Fitting a nanobody to the helices of prefoldin subunit alpha

Target, prefoldin subunit alpha from Candidatus Woesearchaeota (possibly one domain of it): MASEEEKKLELEACYRSLQQASQQLRELQKAVEILDNQLIDISSLLQALQDIKEVESGREILVPISNGIFINARLAEHDSFLVNVGSGVVVRKSLGETSELLQGRFSEVDAQRSEMLKQFEKSSATAQELEKRLQTLLGKG
Binder, a 115-residue nanobody, as it starts: QVQLVESGGGLVQAGGSLRLSCAASGFTEEPRYTAWYRQAPGKEREWVAAIFSYGGRTKYADSVKGRFTISRDNAKNTVYLQMNSLKPEDTAVYYCYVISNRNYWGQGTQVTVSA

The predicted pose of the binder on its target:
């Protein structure tokens, strides 16, 4: 009677804890996916900076306005860039300075991603432990 | 000095397979990110696939999902791109791209897929 009641309470607590761990794993998976995509975008910006070095001034380009509408334009000198550094402040930076800025952002996002993966590993280990305990409580282990 | 050497390109018929290699040497810091880009004549370079150092996660462009696989052999400091079910639109120069403390490009390897 008391042993059966104690087992039921422990089983319910185990289920609840497993549900919480499972939810955290899903949230961490989504966060890591977002960070993966941010790193890919930053890497593609770094690649685009290298490619623009080789484009001649005066070349015709298409400039998007919105909703798939473009206008023709001609590329001006592009050996420096106007970069928004926050709070509406725009600063002129060289190609090298812009590349260093993007490399720093890559490093910051990569560090955040690594921390999320560590949390994922911990939650995964917790979920595995709870699954084993659940099996023991059900009399299989 | 840092070197990236691509190899494995060539001529192949549609439906065929090739495996590209990107061998890395001379790095003072561990690569954090390795990607393959490709560039067809008259087109901009496009991102194809990437592998992240921490966690070993891989990502693919929609145009190559299910056909291409990126992988890493840490013992050889080499990243591979296995390309299966090749199509003529996969014809391009393929470039290895590495981010560590700086970003580095390889010289490229030509892949040509004939009908």

Residues are numbered sequentially along each chain, so the nanobody numbers follow no antibody scheme. The site lies on target helices. One stretch, V32 to D51, mixes acids (E33, D36, D51) with greasy side chains (I40, L46); the other, S99 to L117, offers Q103, F106, D110, R113 and S114. On the binder, R32 and Y33 (CDR1) sit near S43, F106 and S107; F52, Y54, R57 and K59 (CDR2) span D36 to L117; Y97 to N101 (CDR3) lie over S43, F106 and Q103. Framework residues Y37, R45, W47 and W105 add contacts around S43, Q47 and D51. The structures are predicted, and each change in binding is read from the prediction model's own interface score, not from an experiment. Every mutant is built on the running best and compared with it.

What happens if three contact residues change at once, by Y33K, F52Y and R57K? In the starting design, Y33 packs against target I40, S43 and F106 and hydrogen-bonds to S43; F52 lies on D36, L39 and R113; R57 forms salt bridges with E33 and D36. The mutant is expected to hurt badly, and the running best stays. The model no longer settles on a binding arrangement, so there are no new contacts to read. Perhaps K33, a charged chain in place of an aromatic ring, suits I40 and F106 poorly, but the three substitutions are not separated.

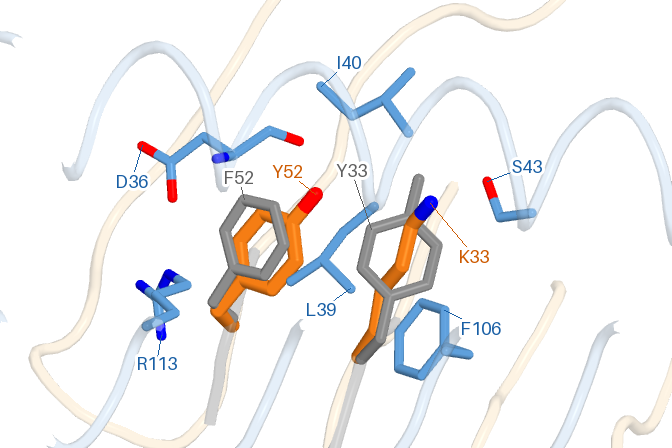
Y33K and F52Y near target residues I40, F106, D36 and R113, laid onto the earlier design's pose, with old side chains gray, new ones orange and the target's blue. These views use one predicted model apiece and draw its polar contacts as dashes; the text goes by what most predictions agree on, which may be fewer bonds.

Can the loop ends be retuned with E29F, N101D and N103E? E29 has no steady target contact, the backbone of N101 hydrogen-bonds to Q103, and N103 only grazes the target. This mutant is expected to hurt, so it is set aside. E103 gains a hydrogen bond to Q50 and Y37 gains one to the backbone of S43, while D101 keeps only a slight touch on Q103. The contacts do not clearly explain the drop.

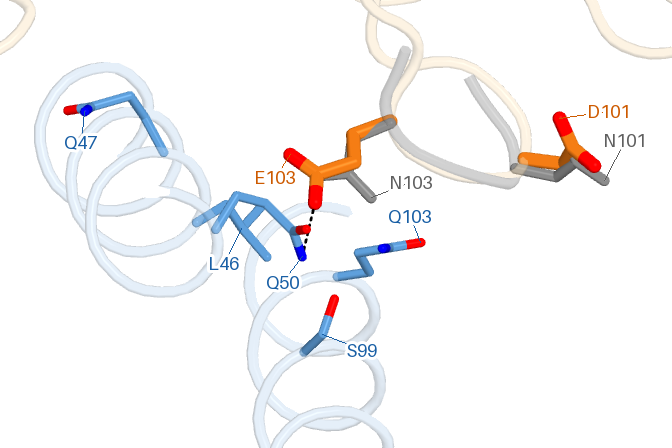
N101D and N103E near target residues Q50, S99 and Q103.

How does CDR3 respond to Y97W, S100N and N101S? Y97 packs on S43, and S100 and N101 each hydrogen-bond to Q103 through their backbones. Together the substitutions are expected to help, and this mutant becomes the running best. W97 hydrogen-bonds to S43 and spreads over L46, Q47 and Q50. Both backbone bonds to Q103 fade, and Y33 loses its bond to S43, but R32 now forms a salt bridge with D110. That new pairing of opposite charges may contribute; which substitution matters most is unresolved.

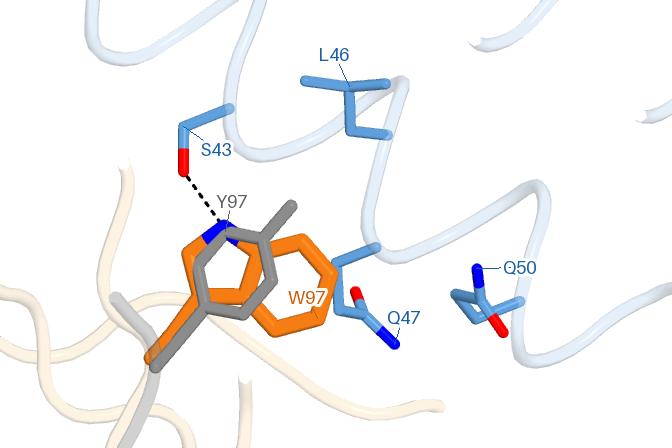
Y97W near target residues S43, L46, Q47 and Q50.

Is a smaller side chain enough at position 54? Y54T is paired with N100Q. Y54 bonds to R113 through its backbone and covers S114, L117 and K118; N100 lies lightly against Q103. The pair is expected to hurt, and the running best is kept. T54 retains the backbone bond but touches only L117 with its side chain, and Q100 makes no more of Q103 than N100 did. The likely cause is lost coverage from a shorter side chain.

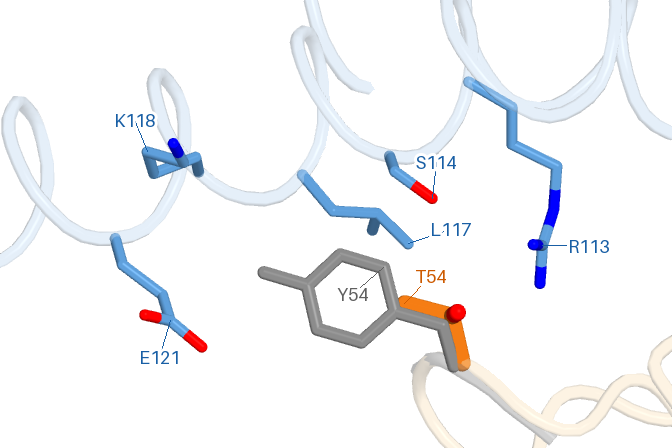
Y54T near target residues R113, S114, L117 and K118.

What do G55Y, I99L and N100Q do together? G55 skims L117, I99 packs on S43 and F106, and N100 grazes Q103. The mutant is expected to hurt badly and is not carried forward. No dependable pose emerges. A large ring where glycine had no side chain may be hard to accommodate, though I99L could equally be involved.

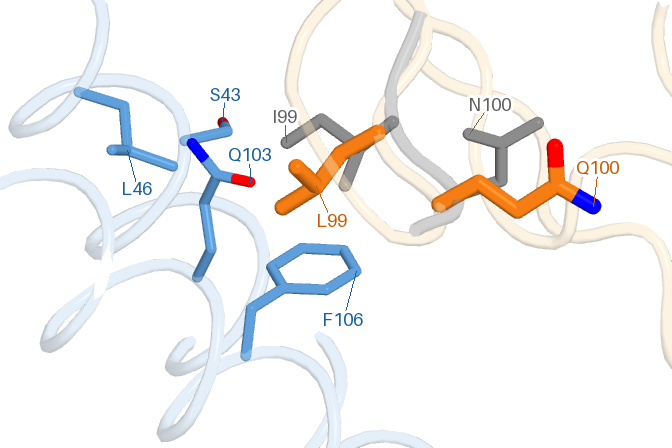
I99L and N100Q near target residues S43, F106 and Q103.

Would R32H, F52Y and I99S be tolerated? R32 pairs with D110, F52 covers D36, L39 and R113, and I99 rests on S43 and F106. Again the expected effect is a large loss, and the running best stands. The model places the binder without confidence. Serine is small and polar, so it probably offers F106 less than isoleucine does, but the other two substitutions share the suspicion.

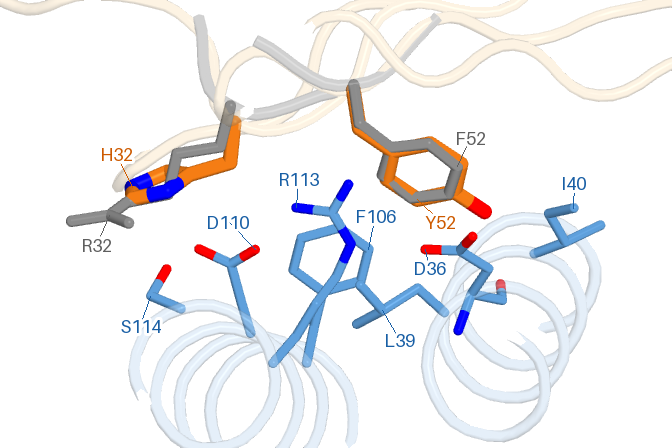
R32H and F52Y near target residues D110, D36, L39 and R113, laid onto the earlier design's pose.

Does position 54 accept an acid, and position 97 a smaller ring? The substitutions are Y54E and W97F. Y54 covers S114, L117 and K118, and W97 reaches S43, L46, Q47 and Q50. This mutant is expected to help and becomes the running best. E54 keeps the backbone bond to R113, still packs on S114 and L117, and adds a hydrogen bond to S114. F97 touches only S43, while Y33 regains its bond to S43. A polar side chain able to bond with S114 is a plausible gain, though the two substitutions are not tested apart.

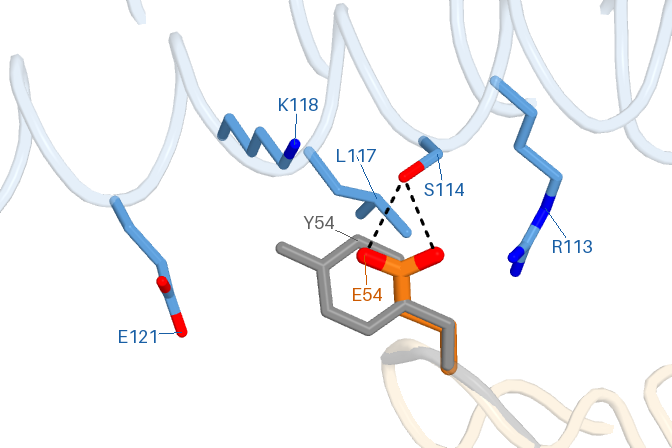
Y54E near target residues R113, S114, L117 and K118.

Can F52N and I99L stand in for two greasy contacts? F52 packs on D36, L39 and R113, and I99 on S43 and F106. The pair is expected to hurt badly, so nothing changes in the running best. The binding pose is lost. Asparagine is smaller and more polar than phenylalanine, a likely mismatch beside L39; L99 stays greasy but differs in shape.

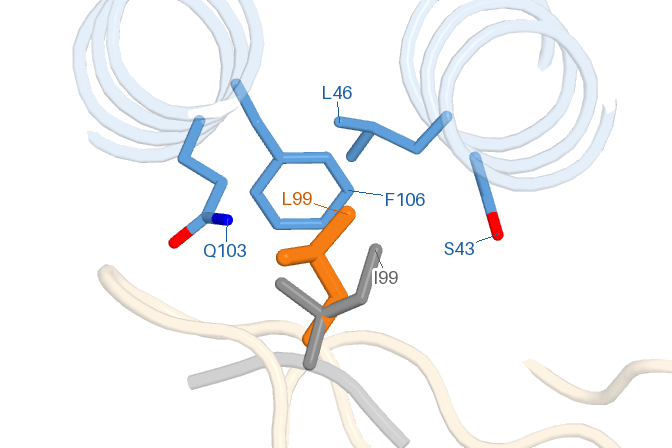
I99L near target residues S43, L46 and F106.

What if both positions return to large aromatics, through E54F and F97W? E54 bonds to S114 as well as packing there, and F97 sits on S43. The mutant is expected to hurt, and E54 and F97 remain. F54 covers S114, L117 and K118, and W97 covers L46, Q47 and Q50. In exchange, the side-chain bond to S114 disappears, as do bonds from Y33 to S43 and from N100 and N103 to Q103, although R32 gains one to S114. Extra aromatic contact apparently does not repay the lost hydrogen bonds.

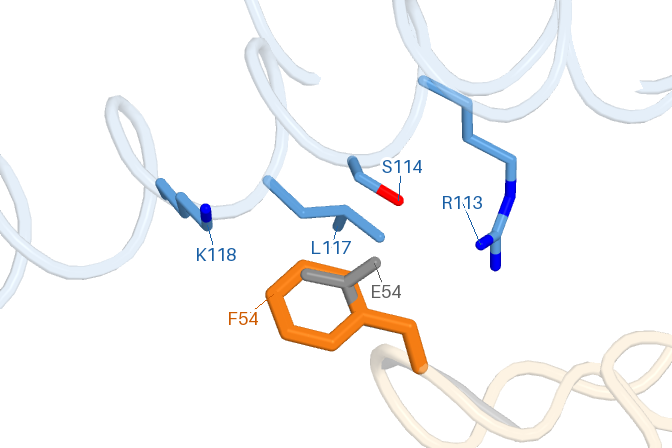
E54F near target residues R113, S114, L117 and K118.

Does the charge at position 57 matter? R57E comes with R32K and N100H. R57 pairs with E33 and D36, R32 pairs with D110, and the backbone of N100 bonds to Q103. The expected harm is large, and the mutant is dropped. K32 keeps the bridge to D110, but H100 has no steady contact, and E57 now sits near D36 with the same negative charge. Repulsion in place of attraction is the likeliest reason.

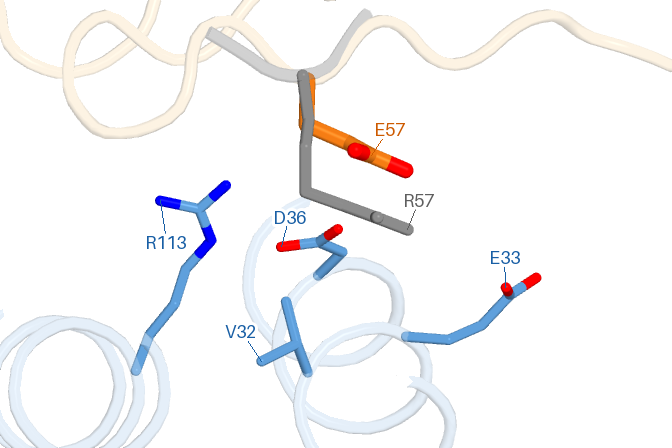
R57E near target residues E33, D36 and R113.

Could F52R and R57G work as a pair? F52 still lies over D36, L39 and R113, and R57 still bridges to E33 and D36. They are expected to hurt badly, and the running best holds. No reliable arrangement is predicted. Glycine has no side chain to pair with the two acids, which may account for part of the loss; R52 may account for the rest.

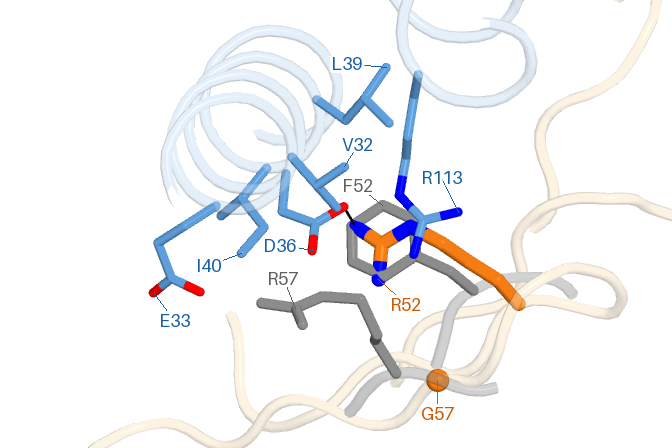
F52R and R57G near target residues D36, L39, E33 and R113.

What follows from Y33W, G55D and R57Y? Y33 packs on I40, S43 and F106 and bonds to S43, G55 barely reaches L117, and R57 holds the two acids. The mutant is expected to hurt and is left behind. W33 keeps the packing but not the bond. D55 gains a salt bridge with R113, yet E54 loses its backbone bond there. Y57 packs on D36, and K59 loses its bridge to E33. An uncharged Y57 cannot replace the arginine's salt bridges, a probable cost.

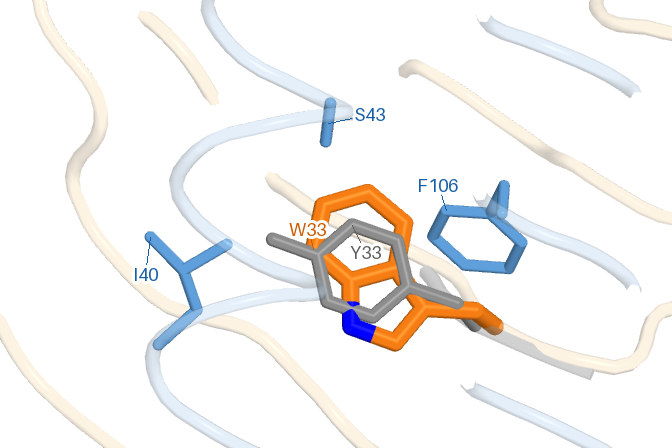
Y33W near target residues I40, S43 and F106.

Can three side chains shrink or change character, by E54S, I99A and N100D? E54 bonds to S114, I99 packs on S43 and F106, and N100 bonds to Q103 through its backbone. Their combined effect is expected to hurt badly, and the running best is unchanged. The pose dissolves in the model. Alanine presents less greasy surface to F106 than isoleucine, one possible reason among three substitutions.

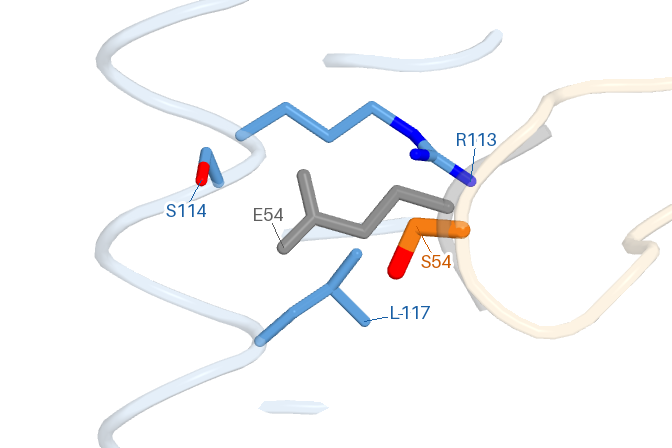
E54S near target residues R113, S114 and L117, laid onto the earlier design's pose.

Is a small greasy residue adequate at position 52? F52V is joined by E54D and N103S. F52 covers D36, L39 and R113, E54 bonds to S114, and N103 bonds to Q103. This mutant, too, is expected to hurt badly, and it goes no further. No confident placement remains. Valine is greasy but lacks the size and ring of phenylalanine, which may leave the site underfilled; the other substitutions may add to the harm.

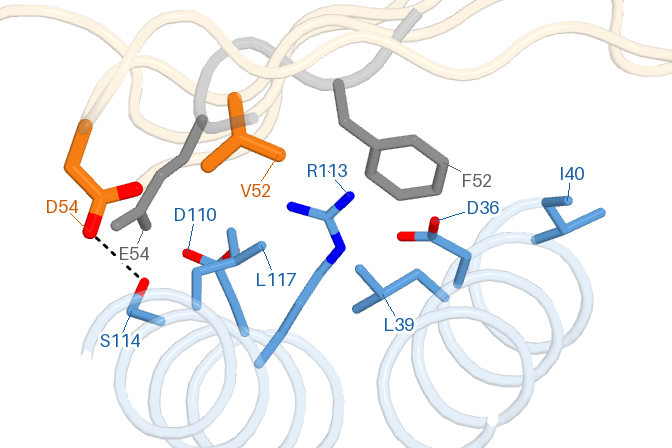
F52V and E54D near target residues D36, L39, R113 and S114.

How much rests on the charge of R32? R32L is tried with G55T, where R32 bridges to D110 and G55 grazes L117. The pair is expected to hurt badly, and the running best survives. L32 packs on F106 and T55 on L117, but E54 loses its backbone bond to R113 and its packing on S114 and L117. Leucine cannot form a salt bridge with D110, a likely part of the loss.

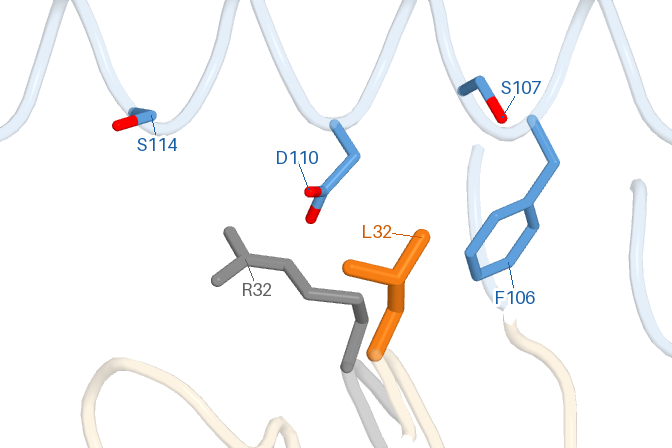
R32L near target residues F106, S107 and D110.

What do R32K, F52S and F97E bring? R32 pairs with D110, F52 packs on D36, L39 and R113, and F97 packs on S43. The answer is expected to hurt badly, leaving the running best in place. The predicted pose falls apart. Serine at 52 replaces a broad ring with a small polar group, probably a poor match for L39, but F97E is an equally drastic change.

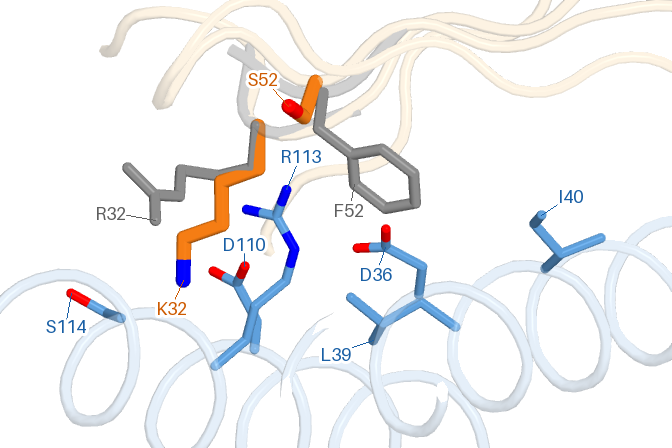
R32K and F52S near target residues D110, D36, L39 and R113, laid onto the earlier design's pose.

Finally, does tyrosine fit again at 54? E54Y is combined with N100S and S101N. E54 bonds to S114, N100 bonds to Q103 through its backbone, and S101 only skims Q103. The mutant is expected to hurt, so the running best is retained. Y54 reaches K118 but has no hydrogen bond to S114, S100 loses the bond to Q103, and R32 trades its bridge to D110 for a bond to S107. Lost polar pairings probably outweigh the wider coverage.

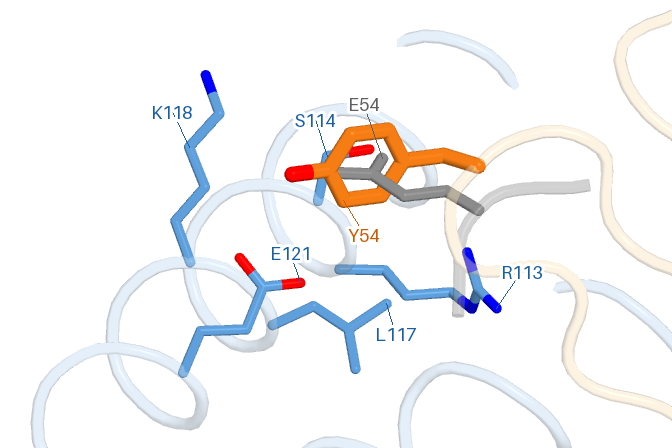
E54Y near target residues R113, S114, L117 and K118.

The overall best is therefore the mutant that introduced Y54E and W97F, which also carries S100N and N101S. It is expected to bind better than the start.

Final binder: QVQLVESGGGLVQAGGSLRLSCAASGFTEEPRYTAWYRQAPGKEREWVAAIFSEGGRTKYADSVKGRFTISRDNAKNTVYLQMNSLKPEDTAVYYCFVINSRNYWGQGTQVTVSA

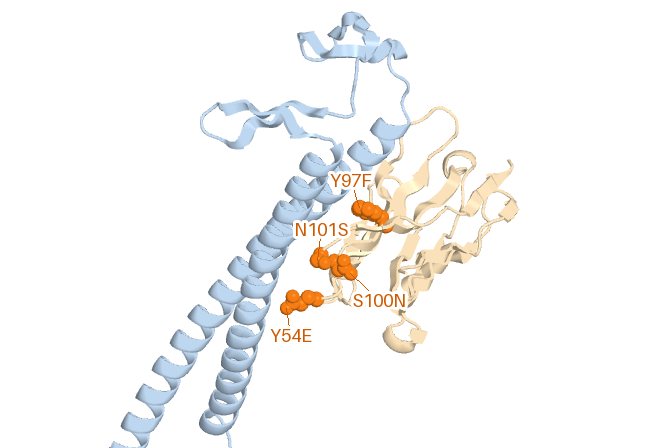
The whole final complex, with the target pale blue, the binder pale orange, and the side chains that differ from the start as orange spheres.

What does this target want from a binder? The predictions favor a broad aromatic at 52, against D36, L39 and R113: Y, N, R, V and S all appear in mutants with large expected losses, though never alone. They favor arginine at 57, facing E33 and D36; K, E, G and Y all accompany losses, and an acid there meets like charge. At 99, isoleucine suits S43 and F106 better than L, S or A, with the same caution about shared substitutions. Y33 combines packing on I40 and F106 with a bond to S43, and R32 offers a positive charge to D110.

Position 54 favors a side chain that can both pack on and bond to S114, as glutamate does; T, F, Y, S and D all come with losses. Position 97 accepts aromatics, with tryptophan and phenylalanine each part of an expected gain. N100 keeps a backbone bond to Q103 in the final design, and G55 is best left small. Avoid stripping the greasy contacts at 52 and 99, reversing the charge at 57, or trading hydrogen bonds for sheer aromatic bulk at 54.